# Minibinder design review: a Campylobacterales two-component regulator

The target is a two-component transcriptional regulator of the winged helix family from Campylobacterales, possibly a single domain of it.

Target sequence: MDDFKKYTILYIEDDEGVRTINSRFLNRMFNELYEAKDGEEGYELYKKYHPDIILTDIKMPKLDGISLAKKIRQKDTTTKIIISTAFSEKSYLLDAIELNLEKYIIKPLTSRNLLPALSKAVEALEKEKDFKITLGDEFYFDNNTSLFYNKGQVINLTKKELLFLKLLVLNKNRVVSYEEIEQNVWDGEYMSLNSLRTSLGFLRKKIPFNCIKNISNMGYKLNLEK

Starting binder sequence: MSYDREELKKDIIAFADELAASKDASADELVQMIRDVLDKLSDLPPSFLINILKVLTDIATSEYPQFADPFKEFYKEKSARLKRSEAAQ

Every structure and outcome here is a computed prediction, with no experiment to confirm it.

## The patch around target F87 and I106, and the rim at K120

The starting binder is the first reference. Design 1 applies A16V/S62G: A16 in helix 1 rests against target F87 and K90, and S62 in helix 3 against target I106. The variant is predicted to bind far more loosely and has no reliable placement. Valine may crowd a tight space, or glycine may loosen the helix; this design cannot separate the two.

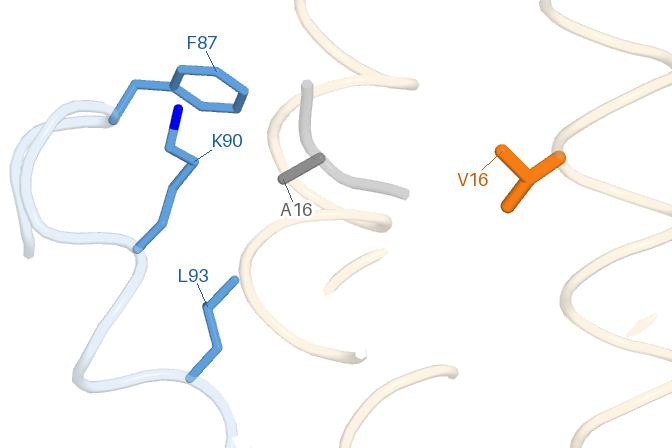
A16V laid onto the reference pose near target F87, K90 and L93, with the old side chain gray, the new one orange and target residues blue. In every panel, a dashed line is a polar contact in that particular model; the text follows the consensus of the predictions, so the two can differ.

Design 2 makes Y75D in helix 4, where the tyrosine only grazes target K120. In the prediction, the edit disfavors complex formation, and the pose becomes uncertain. So slight a contact hardly explains this; the ring may instead support the binder's own fold.

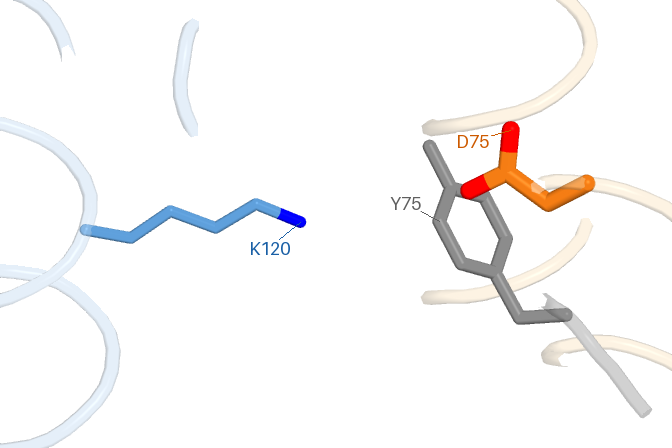
Y75D beside target K120.

Design 3 makes E63L in helix 3, replacing a glutamate that brushes target F87. It is predicted to outperform the reference by a wide margin and takes its place. L63 settles against target I106, while binder I13 gains contact with target S91. Leucine probably suits this nonpolar patch better than a carboxylate, which is costly to shield from water.

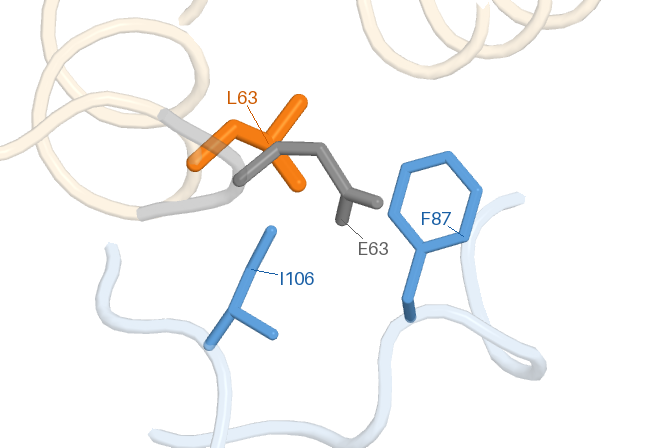
E63L with target F87 and I106.

## The target strand and neighboring helix

Design 4 combines D58W/I59F in helix 3. D58 forms a salt bridge with target K103 and a hydrogen bond to the backbone of target Y104, while I59 lies against target L93 and Y104. With these edits, the target is expected to be held far more weakly. No dependable pose emerges, and either lost polar bonds or added bulk could be responsible.

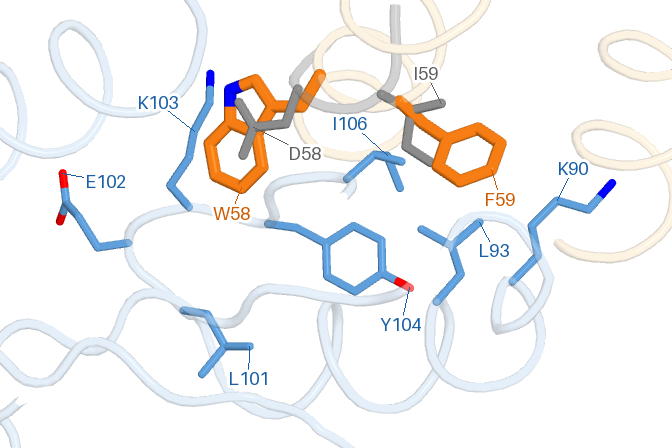
D58W/I59F among target K90, L93, L101, E102, K103, Y104 and I106.

Design 5 makes F48W in helix 3, enlarging a ring that meets target I97 and E98. Predicted binding is worse than for the reference. Tryptophan keeps both contacts and reaches target L94, but binder Y3 loses its hydrogen bond to target E98. The larger ring may disturb its surroundings more than the added contact repays.

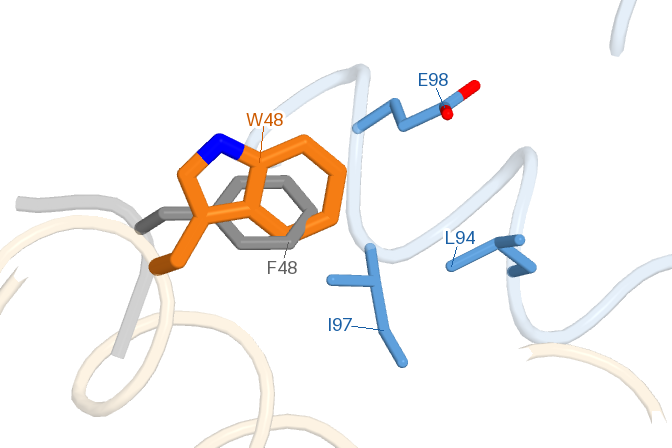
F48W with target L94, I97 and E98.

Design 6 applies S62G alone. In the current reference, S62 touches target I106 and hydrogen bonds to its backbone. The edit is predicted to benefit binding and is carried forward. G62 scarcely reaches target I106, but binder L63 now sits against target F87, so removing the side chain may let the leucine seat better. This points to A16V as the likelier problem in design 1, although that design lacks L63.

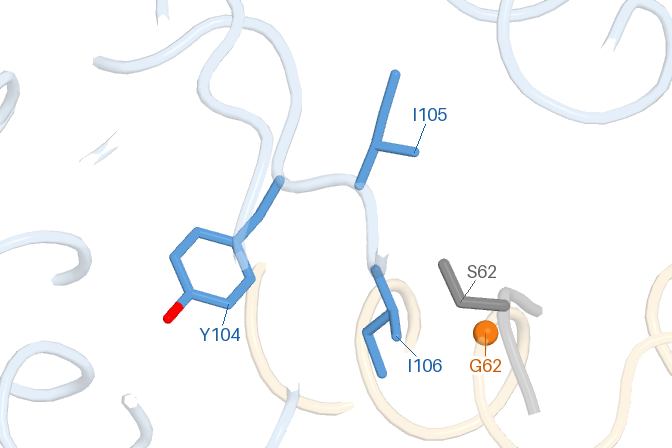
S62G beside target Y104, I105 and I106.

Design 7 pairs A20P/D58E. A20 in helix 1 contacts target F87, and D58 bonds to target K103 and Y104. The modelled binding is far looser, with no trustworthy pose. Proline can break a helix, and the longer glutamate may misplace the charge, but neither effect is isolated.

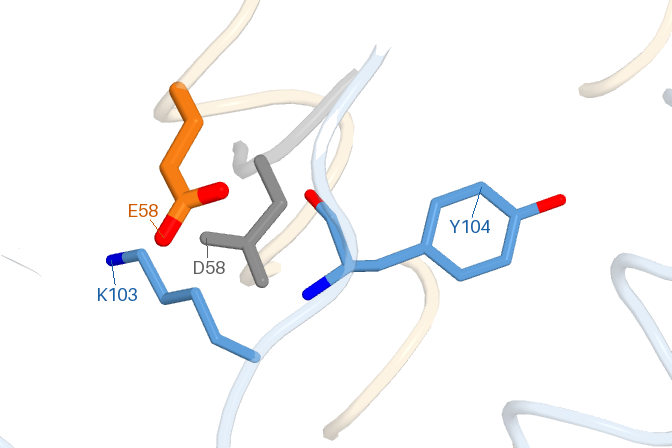
D58E laid onto the reference pose beside target K103 and Y104.

Design 8 makes I59S, at an isoleucine nestled among target F87, L93, Y104 and I106. The edit is computed to disfavor the complex. Serine only skims target L93, Y104 and I106, which suggests that a small polar group leaves this hydrophobic site underfilled.

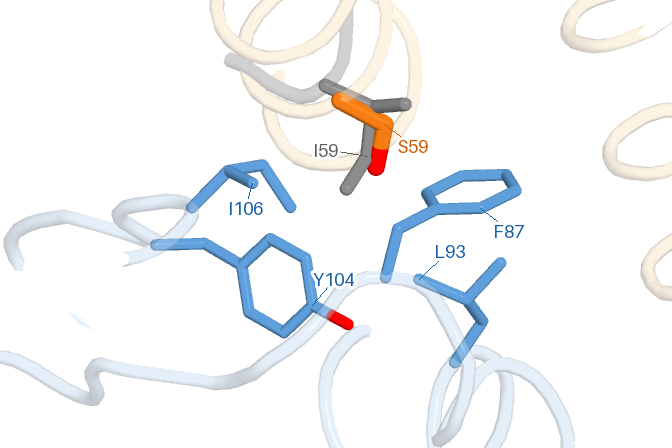
I59S among target F87, L93, Y104 and I106.

Design 9 combines I12M/D58Y. I12 in helix 1 contacts target L93 and I97, while D58 holds the target strand at K103 and Y104. The variant is predicted to underperform the reference badly and cannot be placed with confidence. Tyrosine cannot keep the salt bridge, and methionine may fit less well. Designs 4, 7 and 9 together suggest that D58 matters, though each carries a second edit.

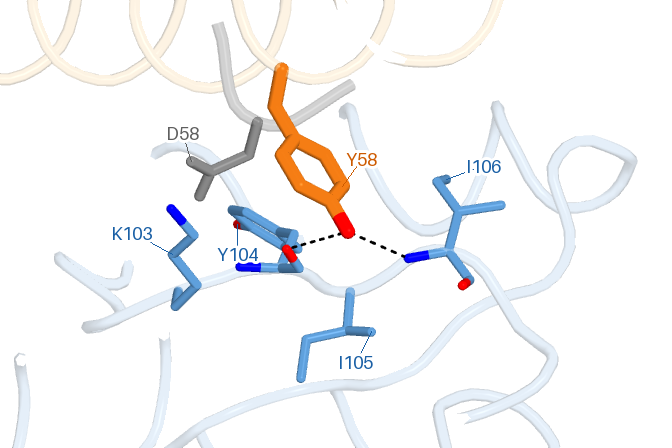
D58Y beside target K103, Y104, I105 and I106.

## Around target I97 and the adjoining loop

Design 10 makes N51R/I59V in helix 3. N51 touches target I97 and hydrogen bonds to its backbone; I59 contacts target F87, L93, Y104 and I106. With this pair, the target is expected to be held more tightly, and the design becomes the reference.

R51 lies along target I97 and N100 and bonds to the backbone of target E98. V59 keeps target F87, L93 and Y104, preserving nonpolar packing that serine gives up. The gain could come from arginine's reach, valine's fit or both.

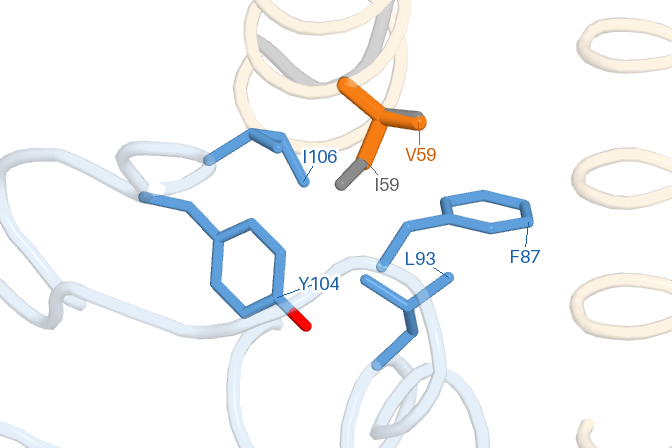
I59V among target F87, L93, Y104 and I106.

Design 11 applies R51Q/I52Y, changing that arginine and a neighboring isoleucine that rests on target I97. It is predicted to bind better, and both edits are kept. Q51 touches target I97 and hydrogen bonds to target N100, while Y52 stays on target I97. Binder I12 gains target I97 and binder F48 gains target L94, as several contacts with target E98 fall away. Closer hydrophobic packing may be the reason, though neither edit can be credited alone.

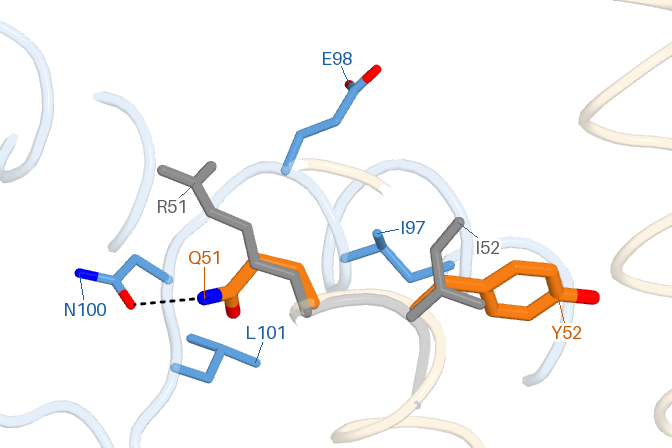
R51Q/I52Y with target I97, E98, N100 and L101.

Design 12 pairs K9A/K54I. K9 in helix 1 contacts target L94; K54 in helix 3 touches target E102 and hydrogen bonds to the backbone of target L101. The pair is predicted to be detrimental. A9 still meets target L94, but I54 only grazes the loop. Losing lysine's hydrogen bond and its charge near an acidic residue is a plausible cause, even though binder Q51 picks up a bond to target L101. K9A may also contribute.

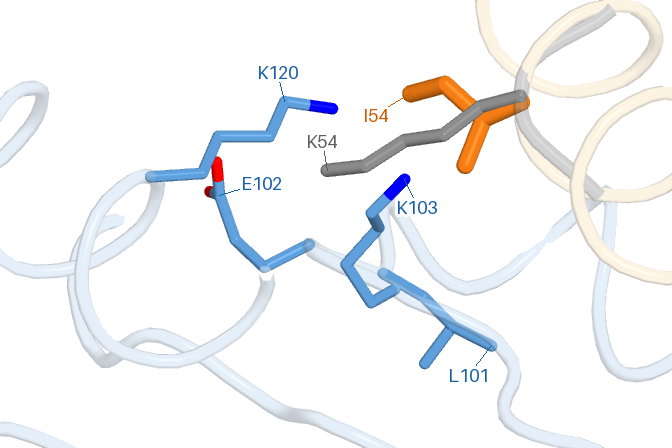
K54I near target L101, E102, K103 and K120, with the old binder laid onto the new pose.

Design 13 makes Q51K, at the glutamine that touches target I97 and bonds to target N100. Predicted binding is looser. Lysine keeps the first contact but not the hydrogen bond, and binder I12 and F48 both lose target L94. Since arginine appears here in an improved design, hydrogen-bond geometry seems a likelier explanation than positive charge.

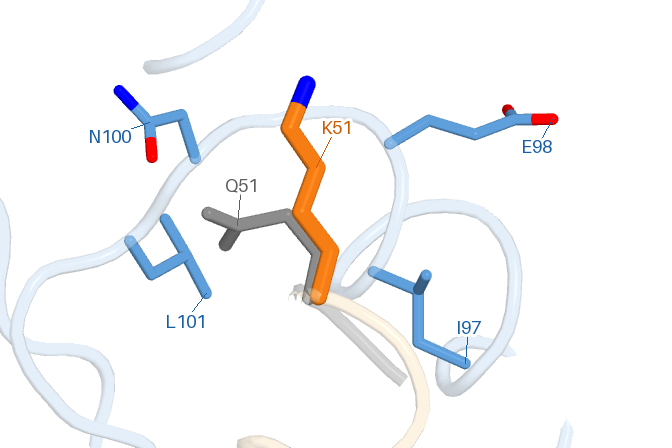
Q51K with target I97, E98, N100 and L101.

## The target helix from K90 to E98

Design 14 makes I12L, at a helix 1 residue that spans target L93, L94 and I97. The edit is computed to disfavor the complex strongly, leaving no reliable pose to inspect. Leucine and isoleucine have the same size and similar hydrophobicity, so the position of the branch probably matters, either at the interface or within the binder.

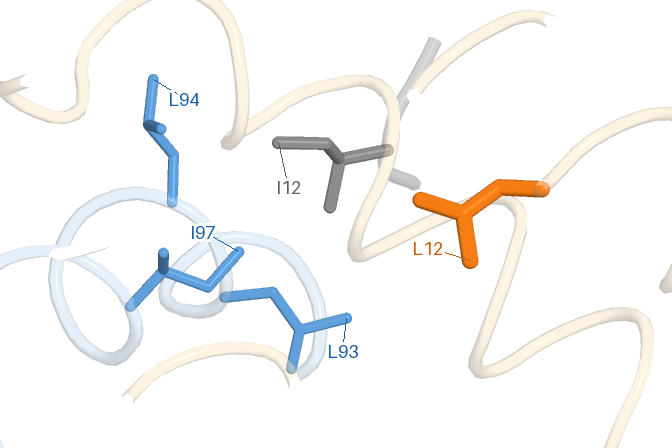
I12L laid onto the reference pose beside target L93, L94 and I97.

Design 15 makes L8A in helix 1, where the leucine leans on target L94. It is predicted to underperform the reference. Alanine hardly reaches that residue, and binder F48 trades target L94 and I97 for E98. L8 probably helps organize this hydrophobic cluster as well as supplying its own contact.

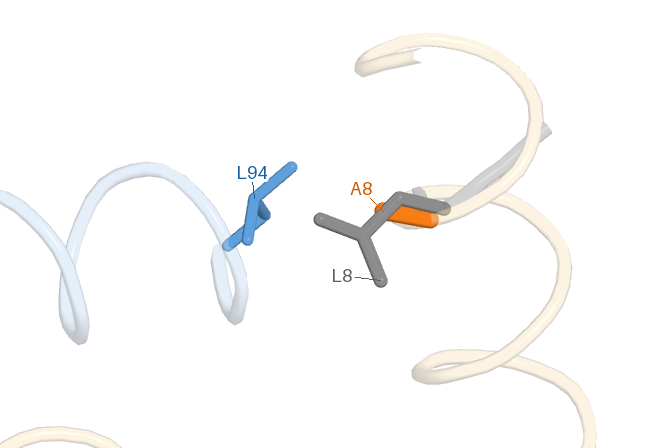
L8A beside target L94.

Design 16 makes R5V in helix 1. The arginine lies against target L94 and forms salt bridges with target D95 and E98. With valine, the target is expected to be held far more weakly. Both bridges vanish, V5 only brushes target L94, and binder I12 and F48 lose that residue too. Arginine's length and charge likely fasten this end of the interface.

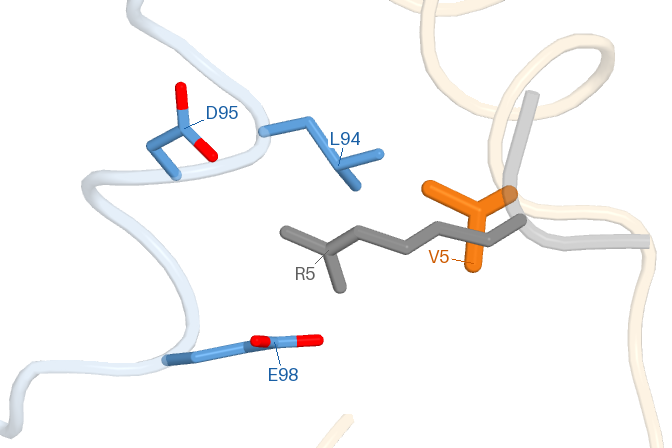
R5V with target L94, D95 and E98.

Design 17 combines Q51E/Y52W. Both old residues contact target I97, and Q51 also bonds to target N100. The modelled binding is worse. W52 adds target L94, but binder I12 and F48 lose it, and E51 lacks the hydrogen bond. A negative charge may be unwelcome near the target's glutamates, or tryptophan may displace its neighbors.

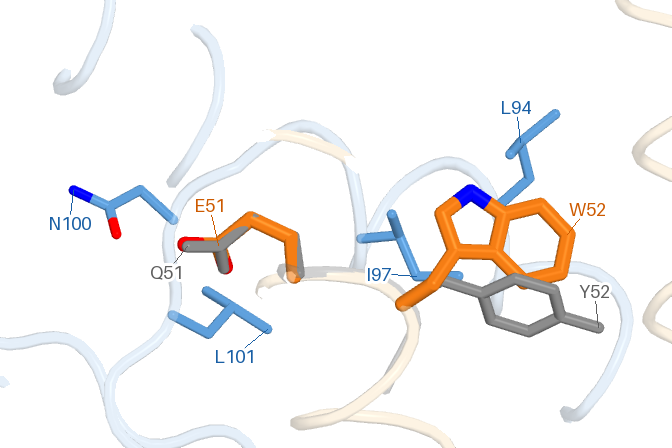
Q51E/Y52W with target L94, I97, N100 and L101.

Design 18 pairs I13Y/F48M. I13 in helix 1 contacts target K90 and S91, and F48 covers target L94 and I97. The pair is predicted to be highly detrimental. The pose shifts: Y13 bonds to the backbone of target S91, M48 finds no stable contact, and binder I12 and Q51 lose target I97. The new hydrogen bond apparently cannot offset the lost packing, though either edit could drive the shift.

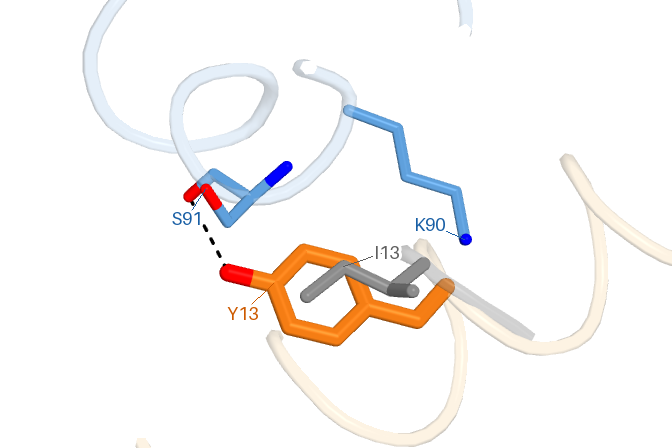
I13Y beside target K90 and S91.

## The whole interface

The best design is design 11, which carries N51Q/I52Y/I59V/S62G/E63L relative to the start. It is predicted to bind far better than the starting binder, and its interface is modelled with confidence.

Final binder sequence: MSYDREELKKDIIAFADELAASKDASADELVQMIRDVLDKLSDLPPSFLIQYLKVLTDVATGLYPQFADPFKEFYKEKSARLKRSEAAQ

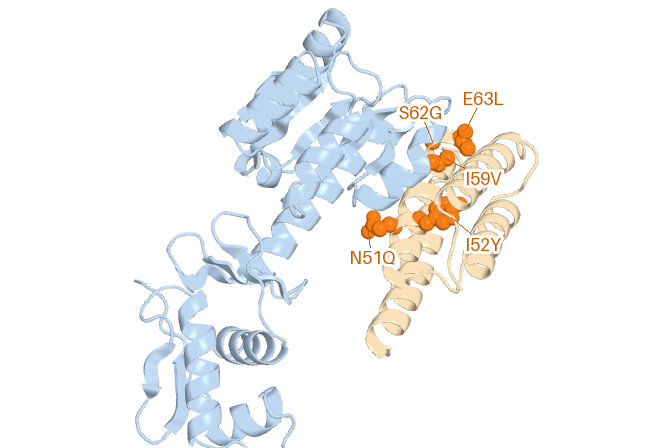
The final complex, with the target pale blue, the binder pale orange and the side chains that differ from the start shown as orange spheres.

The predictions favor a closely fitted hydrophobic face on binder helices 1 and 3. Binder L8, I12, F48, Y52 and V55 cover target L93, L94 and I97, with isoleucine strongly preferred over leucine at 12. Around target F87, the clearest gain comes from leucine in place of glutamate at 63, helped by glycine at 62. Position 59 suits a branched aliphatic residue such as valine, and alanine remains the safer choice at 16 and 20.

Polar contacts border this face. The predictions favor binder R5 against target D95 and E98, and a hydrogen-bonding glutamine at 51 for target N100. They also support keeping binder K54 at the target loop and D58 at target K103 and Y104, although that evidence comes from paired edits. Binder D17 bridges to target K90 but is never varied.

The single edits to avoid are I12L and R5V above all, followed by L8A, F48W, Q51K, I59S and Y75D. Extra aromatic bulk is no dependable route to stronger predicted binding: matching the target's shape while preserving the bordering salt bridges and hydrogen bonds appears to count for more.